Student: The target is the sulfurtransferase TusA, a small sulfur-carrier protein, and the binder is a nanobody.

Target sequence: MQADAVLDARGLLCPMPIVKLSQKIKTMDSGQVLEVQADDKGAAVDIPAWCQKTGNIYLGSEAGSNYTSYYVKKS

Starting nanobody: QLQLVESGGGLVQAGGSMRLSCAASRNVGDDMVGWHRQAPGKQRELVAKILLDRIYAADSVKGRFTISRDNTKNTVYLQMNSLKVEDTAVYYCAAFDLDILRWYWGQGTQVTVSS

In silico complex, binder last:
């Protein structure tokens, strides 16, 4: 999946990936897509839930060997 | 600003069940709420958490422990089934406020699983 920006949250544990996500997405324009890279297993729960809470769009994820890429569209 | 009070811990035989309760001083439906545990000589570890309607449980407890929430009572529960001696720990209720980016912790409740 194509993204307009990438946030490297690998090595960060809950809740830091969504803390960094919340900070990064404020710098982006509506309609842009952010790729969040995280290896914390809880991020699979946290990122979709954060999108639901904040009104941003969870587009899905792509699992890699060492981390997962989560795609979020800013509303 | 947010107080969390755990209850329901105690002594239980291996294979048994126990339900922990966490009373919150306000609605926590929009917070990341969960249970962490710390066994003697070990680091505190996440057991299970809930954010909105999404639930995560650590591999060591999945299938045995269930987190749930009753927002009308501002209470979060941990149902623990098929308990093992290795589950012996102090269990802490914790909440992370996503708006101000702050943790709140309870004082803990002891769970002891006897063989």

What does the site look like?

Tutor: It is mostly helical. The target's Cys14, Pro15, Ile18 and Val19 form a nonpolar patch facing mainly CDR1 and CDR3, while its helical stretch from Lys41 to Lys53 faces mainly CDR2. Numbering is sequential along each chain, not by an antibody scheme. All structures and binding outcomes here are computed, not measured.

Student: Weaker or stronger: the binder with R54M, in CDR2?

Tutor: Weaker, by prediction. The binder's Arg54 rests against the target's Pro48 and Ala49. Methionine keeps both and adds Val45, so the contacts don't explain the loss. The starting design remains the parent, the best so far, on which each round builds.

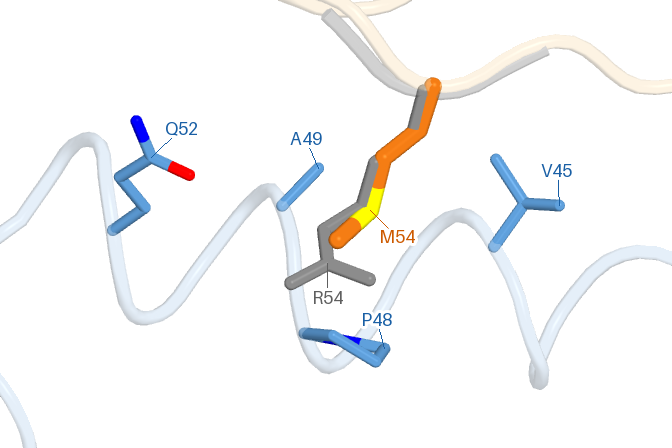
R54M beside the target's Val45, Pro48, Ala49 and Gln52, with the old side chain gray, the new one orange and target residues blue. These views use one predicted model apiece and draw its polar contacts as dashes; the discussion ignores those that don't recur across predictions.

Student: Is G29A+M32L, in CDR1, worth synthesizing if I want tighter binding?

Tutor: Probably not; predicted binding looks unchanged, so the parent stays. Position 29 makes no lasting contact either way. Met32 touches the target's Cys14, Pro15, Ile18 and Asp46, whereas leucine keeps only Cys14. A new hydrogen bond from the binder's Lys49 to the target's Gly42 backbone may compensate.

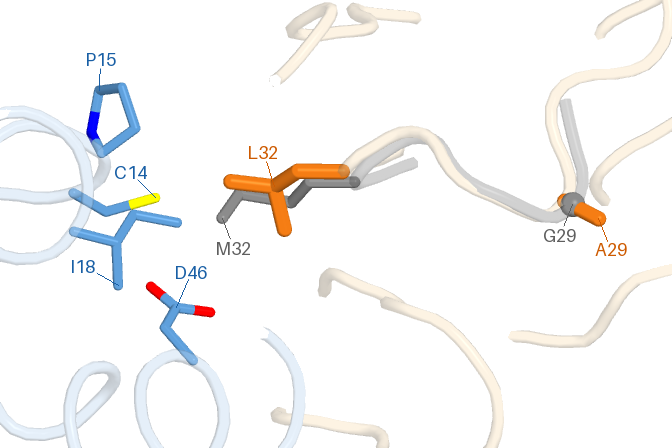
G29A+M32L, with the target's Cys14, Pro15, Ile18 and Asp46.

Student: Assuming Y56L+W103Y were built, would it beat the parent?

Tutor: Probably not; it is expected to fall short. In CDR2, Tyr56 lies across the target's Lys41, Gly42 and Val45, and leucine only grazes the last two. In CDR3, tyrosine keeps Trp103's contact with the target's Pro15. The binder's Asp30 gains the target's Lys53, but either smaller side chain could cost more than that returns.

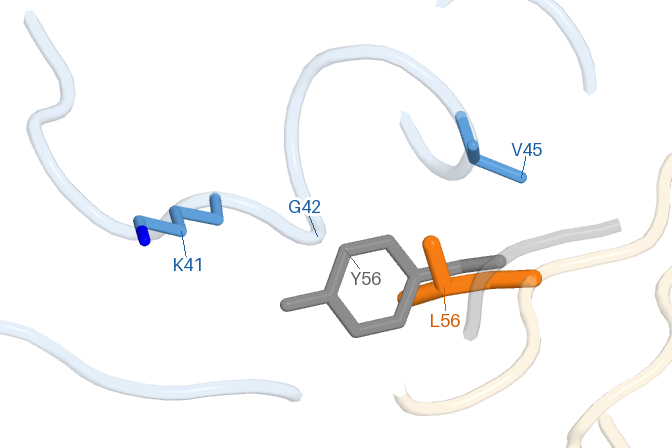
Y56L beside the target's Lys41, Gly42 and Val45.

Student: Is the binder weaker or stronger with V28I, in CDR1?

Tutor: Neither, in the model. Neither side chain steadily touches the target, which probably explains why the extra carbon goes unnoticed. It is not kept.

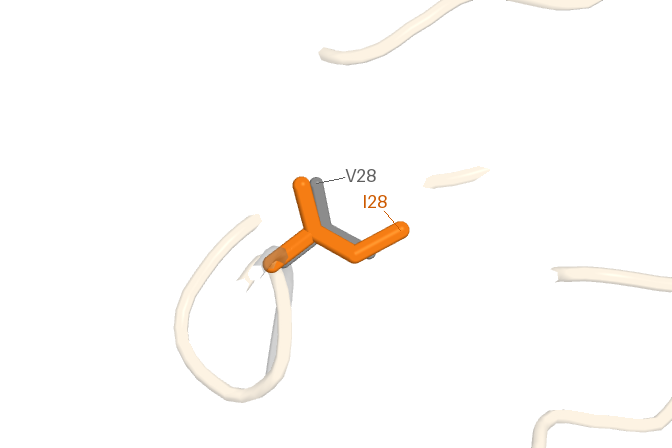
V28I, with no target residue close enough to draw.

Student: Is L51F+D53G+Y56R, all in CDR2, worth making?

Tutor: No, it is predicted to bind worse. Phe51 extends leucine's contact with the target's Ala49 to Asp46 and Trp50. But Gly53 loses a faint touch on the target's Gln52, and Arg56 keeps only the target's Lys41, a like charge. Those changes may outweigh the added packing, though this round cannot separate them.

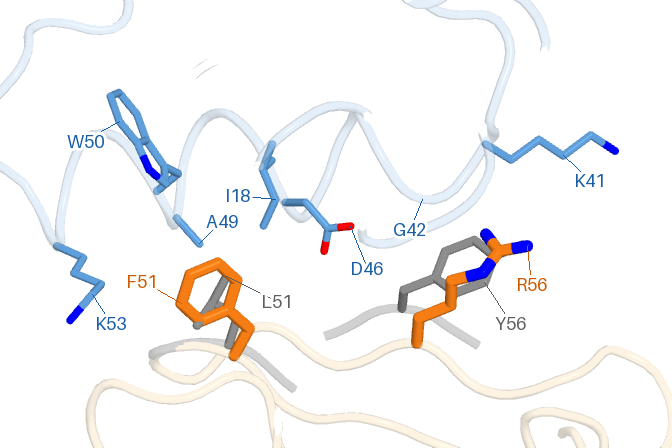
L51F and Y56R, with target residues including Lys41, Asp46, Ala49 and Trp50.

Student: Would W103L outdo the parent?

Tutor: Probably not; its computed binding falls short. Leucine hardly reaches the target's Pro15, where tryptophan sits. Nearby, the binder's Met32, Leu98 and Leu101 lose the target's Cys14, Ile18 and Val19 respectively, though Leu101 picks up Ser22. The large ring may brace this whole patch.

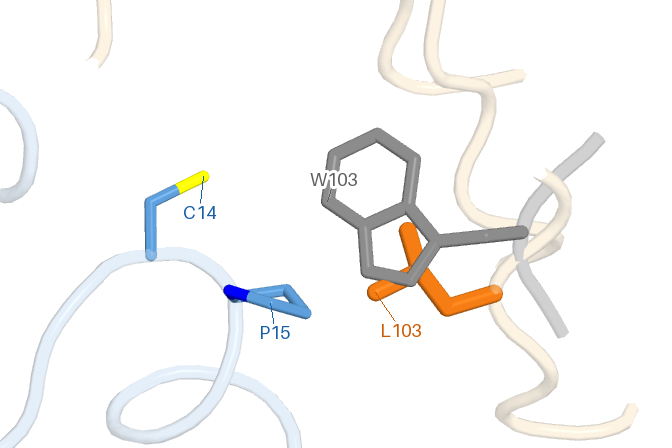
W103L beside the target's Cys14 and Pro15.

Student: And W103F: weaker or stronger?

Tutor: Predicted weaker. Phenylalanine still meets the target's Pro15, so the contacts alone give no reason. Proline stacks well on aromatic faces, and tryptophan's broader one plausibly suits it better.

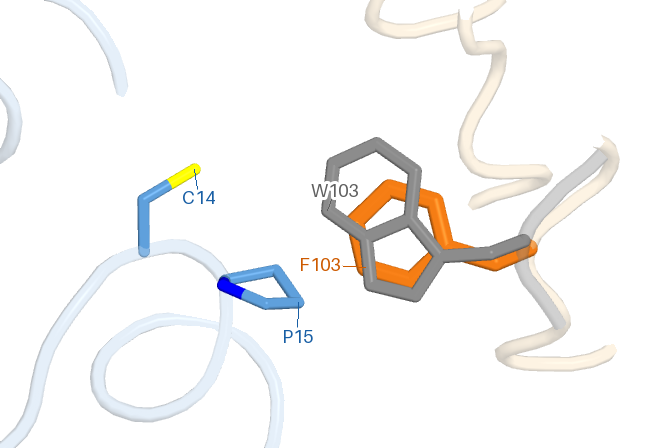
W103F beside the target's Cys14 and Pro15.

Student: Should I synthesize L98E, in CDR3, for tighter binding?

Tutor: No, it is expected to bind worse. Leu98 contacts the target's Ile18 and Lys53. Glutamate gives up Ile18 and forms a salt bridge with Lys53, while the binder's Asp99 loses its own bridge to that lysine. It seems to trade one bridge for another and sacrifice packing.

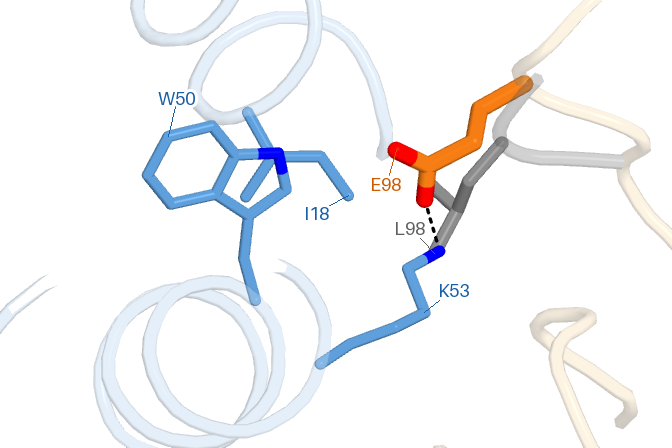
L98E beside the target's Ile18, Trp50 and Lys53.

Student: If M32L+L51F+R54D were built, would it beat the parent?

Tutor: Probably not; the model puts it behind. Phe51 reaches the target's Ala49, Trp50 and Lys53, but Leu32 keeps only Cys14, and Asp54 exchanges the target's Pro48 and Ala49 for Val45. The binder's Asp99 also loses its salt bridge. A short acid may suit that nonpolar surface poorly, but it isn't isolated here.

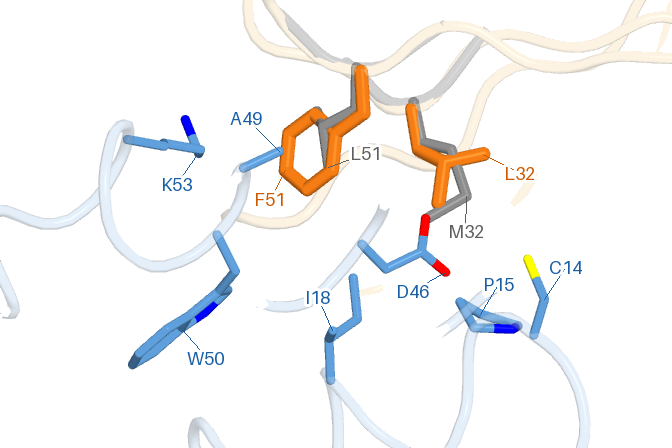
L51F and M32L, with target residues including Cys14, Ala49, Trp50 and Lys53.

Student: Weaker or stronger with M32L+R54F+L98V?

Tutor: Neither, as modelled, so the parent stands. Phe54 covers the target's Pro48 and Ala49 and adds Gln52. Meanwhile Leu32 only brushes the target, and Val98 keeps the target's Lys53 but not Ile18. Gains and losses may cancel.

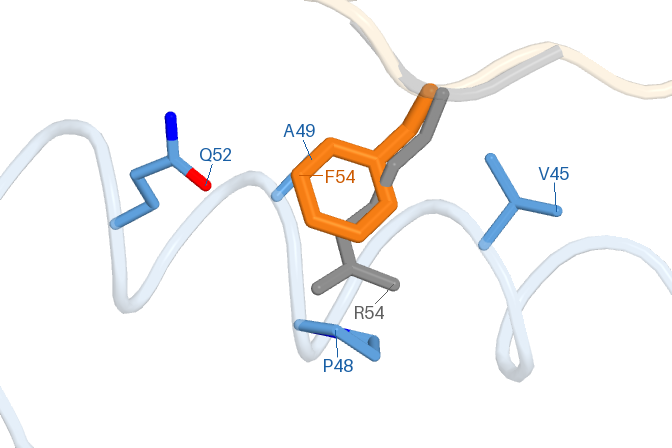
R54F beside the target's Val45, Pro48, Ala49 and Gln52.

Student: Is Y56W worth synthesizing?

Tutor: Probably not; computed binding looks unchanged. Tryptophan retains the target's Gly42 and Val45 while letting go of Lys41. Glycine leaves the helix backbone exposed, and either flat ring seems able to cover it. Tyr56 stays.

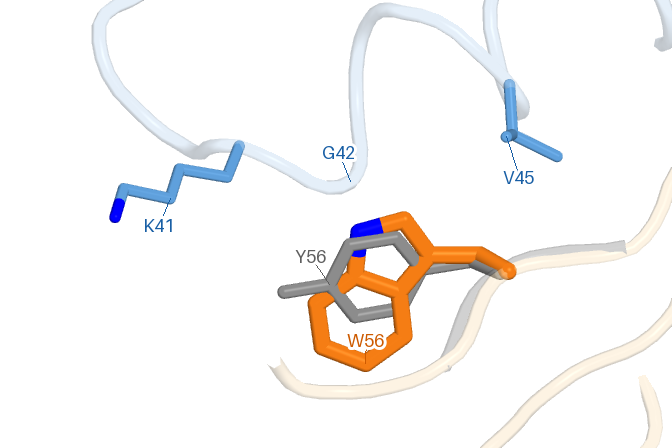
Y56W beside the target's Lys41, Gly42 and Val45.

Student: Would L51F by itself beat the parent?

Tutor: Most likely, yes; it is predicted to bind better and becomes the parent. Leucine touches only the target's Ala49, whereas phenylalanine also reaches Asp46, Trp50 and Lys53, and the binder's Leu52 gains Ala49. The ring appears to fill space along the helix. This suggests its companions were the liability in the earlier combinations.

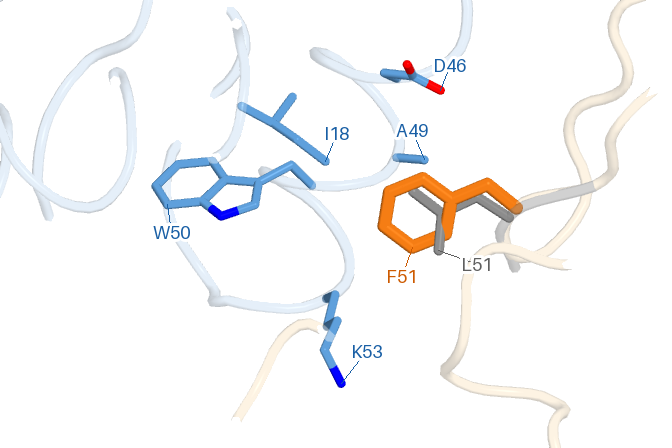
L51F beside the target's Ile18, Asp46, Ala49, Trp50 and Lys53.

Student: Does M32K make this parent weaker or stronger?

Tutor: Much weaker, by prediction. Lysine forms a salt bridge with the target's Asp46 but loses Pro15 and Ile18, and the binder's Lys49 loses the target's Cys14. Lys49 already pairs with Asp46, so a second positive charge in these nonpolar surroundings probably costs more than it earns.

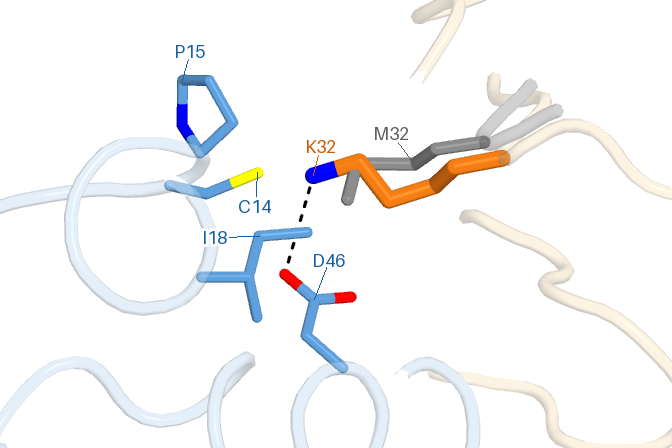
M32K beside the target's Cys14, Pro15, Ile18 and Asp46.

Student: Is R54Y+I55T, in CDR2, worth making?

Tutor: Probably not; predicted binding is about the same, and neither substitution is kept. Tyr54 meets the target's Val45, Pro48 and Ala49, just as arginine does in this parent. Position 55 only skims Val45 with either side chain.

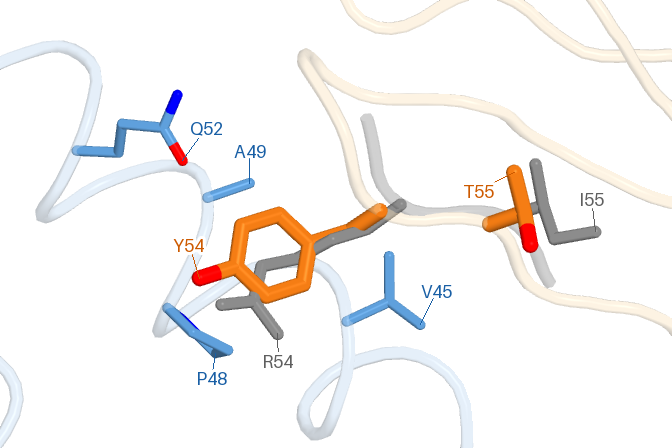
R54Y+I55T beside the target's Val45, Pro48, Ala49 and Gln52.

Student: Assuming M32L+L98V+L101E were built, would it bind better than the parent?

Tutor: Most likely, yes, according to the model, and all three carry forward. Leu32 keeps only the target's Cys14 and Val98 only its Lys53, while Glu101 in CDR3 touches the target's Val19 as leucine does. The binder's Lys49 gains a hydrogen bond to the target's Gly42 backbone, but that also appears with G29A+M32L, without benefit. The contacts don't settle the cause, and no single substitution can take the credit.

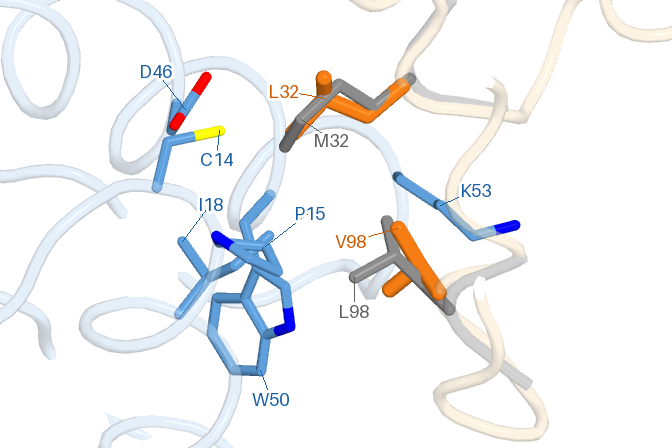
M32L and L98V, with target residues including Cys14, Ile18 and Lys53.

Student: Weaker or stronger: K49Q+R54V, in CDR2?

Tutor: Far weaker in the prediction, which finds no reliable placement for the binder, so new contacts can't be described. In the parent, Lys49 touches the target's Cys14, hydrogen-bonds to Gly42 and pairs with Asp46. Glutamine cannot supply that charge, which is a plausible cause, though shortening Arg54 may contribute.

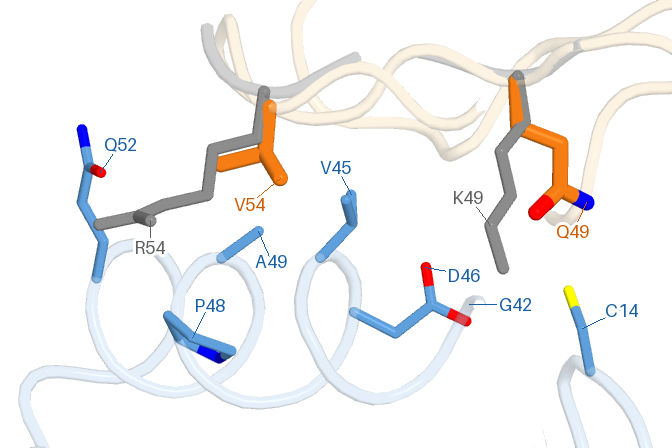
K49Q+R54V laid onto the parent's pose, with target residues including Cys14, Gly42, Asp46 and Pro48.

Student: Is the reversal F51L worth synthesizing?

Tutor: No, it is expected to bind far worse. Leucine retreats to the target's Ala49, losing Asp46, Trp50 and Lys53. The binder's Arg54 and Glu101 also lose the target's Val45 and Val19 respectively, so the ring may help seat the wider interface.

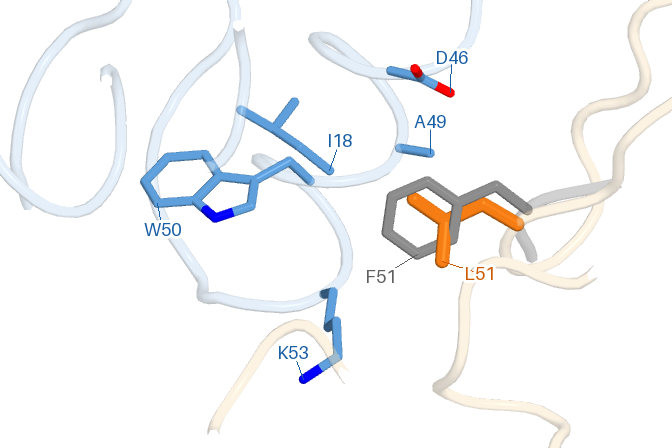
F51L beside the target's Ile18, Asp46, Ala49, Trp50 and Lys53.

Student: Would L52D+R54E+D99Q beat the parent?

Tutor: Probably not; it is predicted to fall far short, and the binder shifts. Its Asp52 and Asp30 form salt bridges with the target's Lys53, while Gln99 swaps its bridge for a hydrogen bond to that lysine's backbone. However, Asp52 loses the target's Gln52, Glu54 loses its Pro48 and Ala49, and Lys49 loses its Gly42. New charge pairs apparently don't repay the disturbed fit.

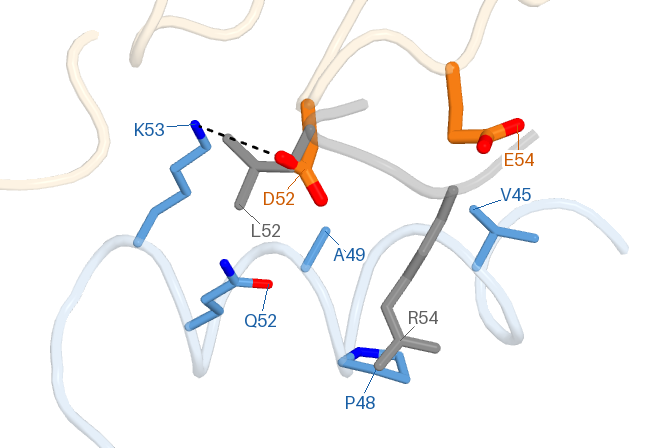
L52D and R54E beside the target's Val45, Pro48, Ala49, Gln52 and Lys53.

Student: Is the binder weaker or stronger with D30T+R54Y?

Tutor: Stronger, as computed, and both are kept. Thr30 in CDR1 grazes the target's Lys53 as aspartate does, Tyr54 retains the target's Val45, Pro48 and Ala49, and the binder's Lys49 loses the target's Cys14. None of that explains the gain. R54Y comes out even when paired with I55T on an earlier parent, so the credit stays with the pair.

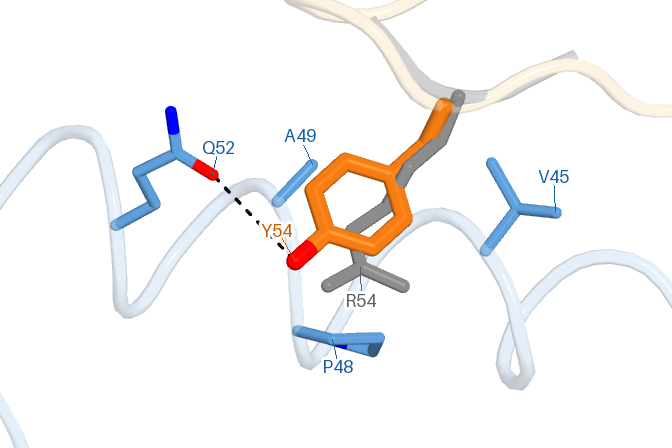
R54Y beside the target's Val45, Pro48, Ala49 and Gln52.

Student: Which design is best overall?

Tutor: The one carrying D30T+M32L+L51F+R54Y+L98V+L101E. It is predicted to bind far better than the start, with a confidently modelled interface.

Final nanobody: QLQLVESGGGLVQAGGSMRLSCAASRNVGTDLVGWHRQAPGKQRELVAKIFLDYIYAADSVKGRFTISRDNTKNTVYLQMNSLKVEDTAVYYCAAFDVDIERWYWGQGTQVTVSS

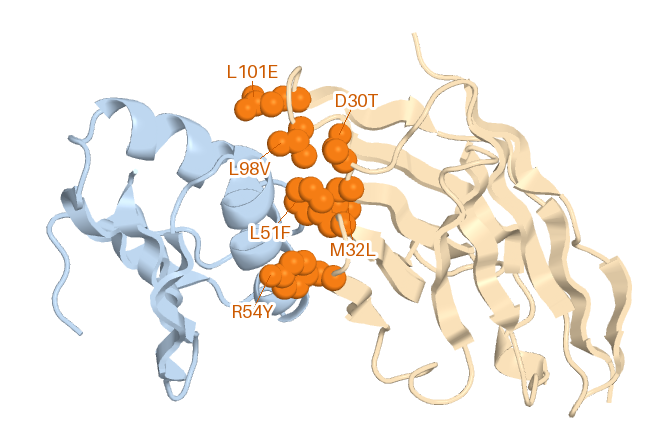
The final complex, with the target pale blue, the binder pale orange and side chains that differ from the start as orange spheres.

Student: So what does this target want from a binder?

Tutor: The predictions favor aromatic rings along its helix. The clearest case is the binder's Phe51, against the target's Ala49, Trp50 and Lys53. Position 56 takes tyrosine or tryptophan over the target's Gly42 and Val45, and position 54 accommodates arginine or tyrosine over Pro48 and Ala49. On the nonpolar patch, they favor Trp103 against the target's Pro15.

The best design also keeps three charge pairs: the binder's Lys49, Asp59 and Asp99 with the target's Asp46, Lys41 and Lys53. Its Leu52 and Phe96 add packing, though none of these five is tested alone. Thr30, Leu32, Tyr54, Val98 and Glu101 are favored only as parts of combinations.

The predictions argue against smaller side chains at binder positions 51 and 103, lysine at 32, methionine at 54 and glutamate at 98. They also disfavor combinations that remove Lys49, drop the ring at 56 or put an acid at 54. On this surface, a new salt bridge bought at the expense of packing is consistently predicted to be a poor trade.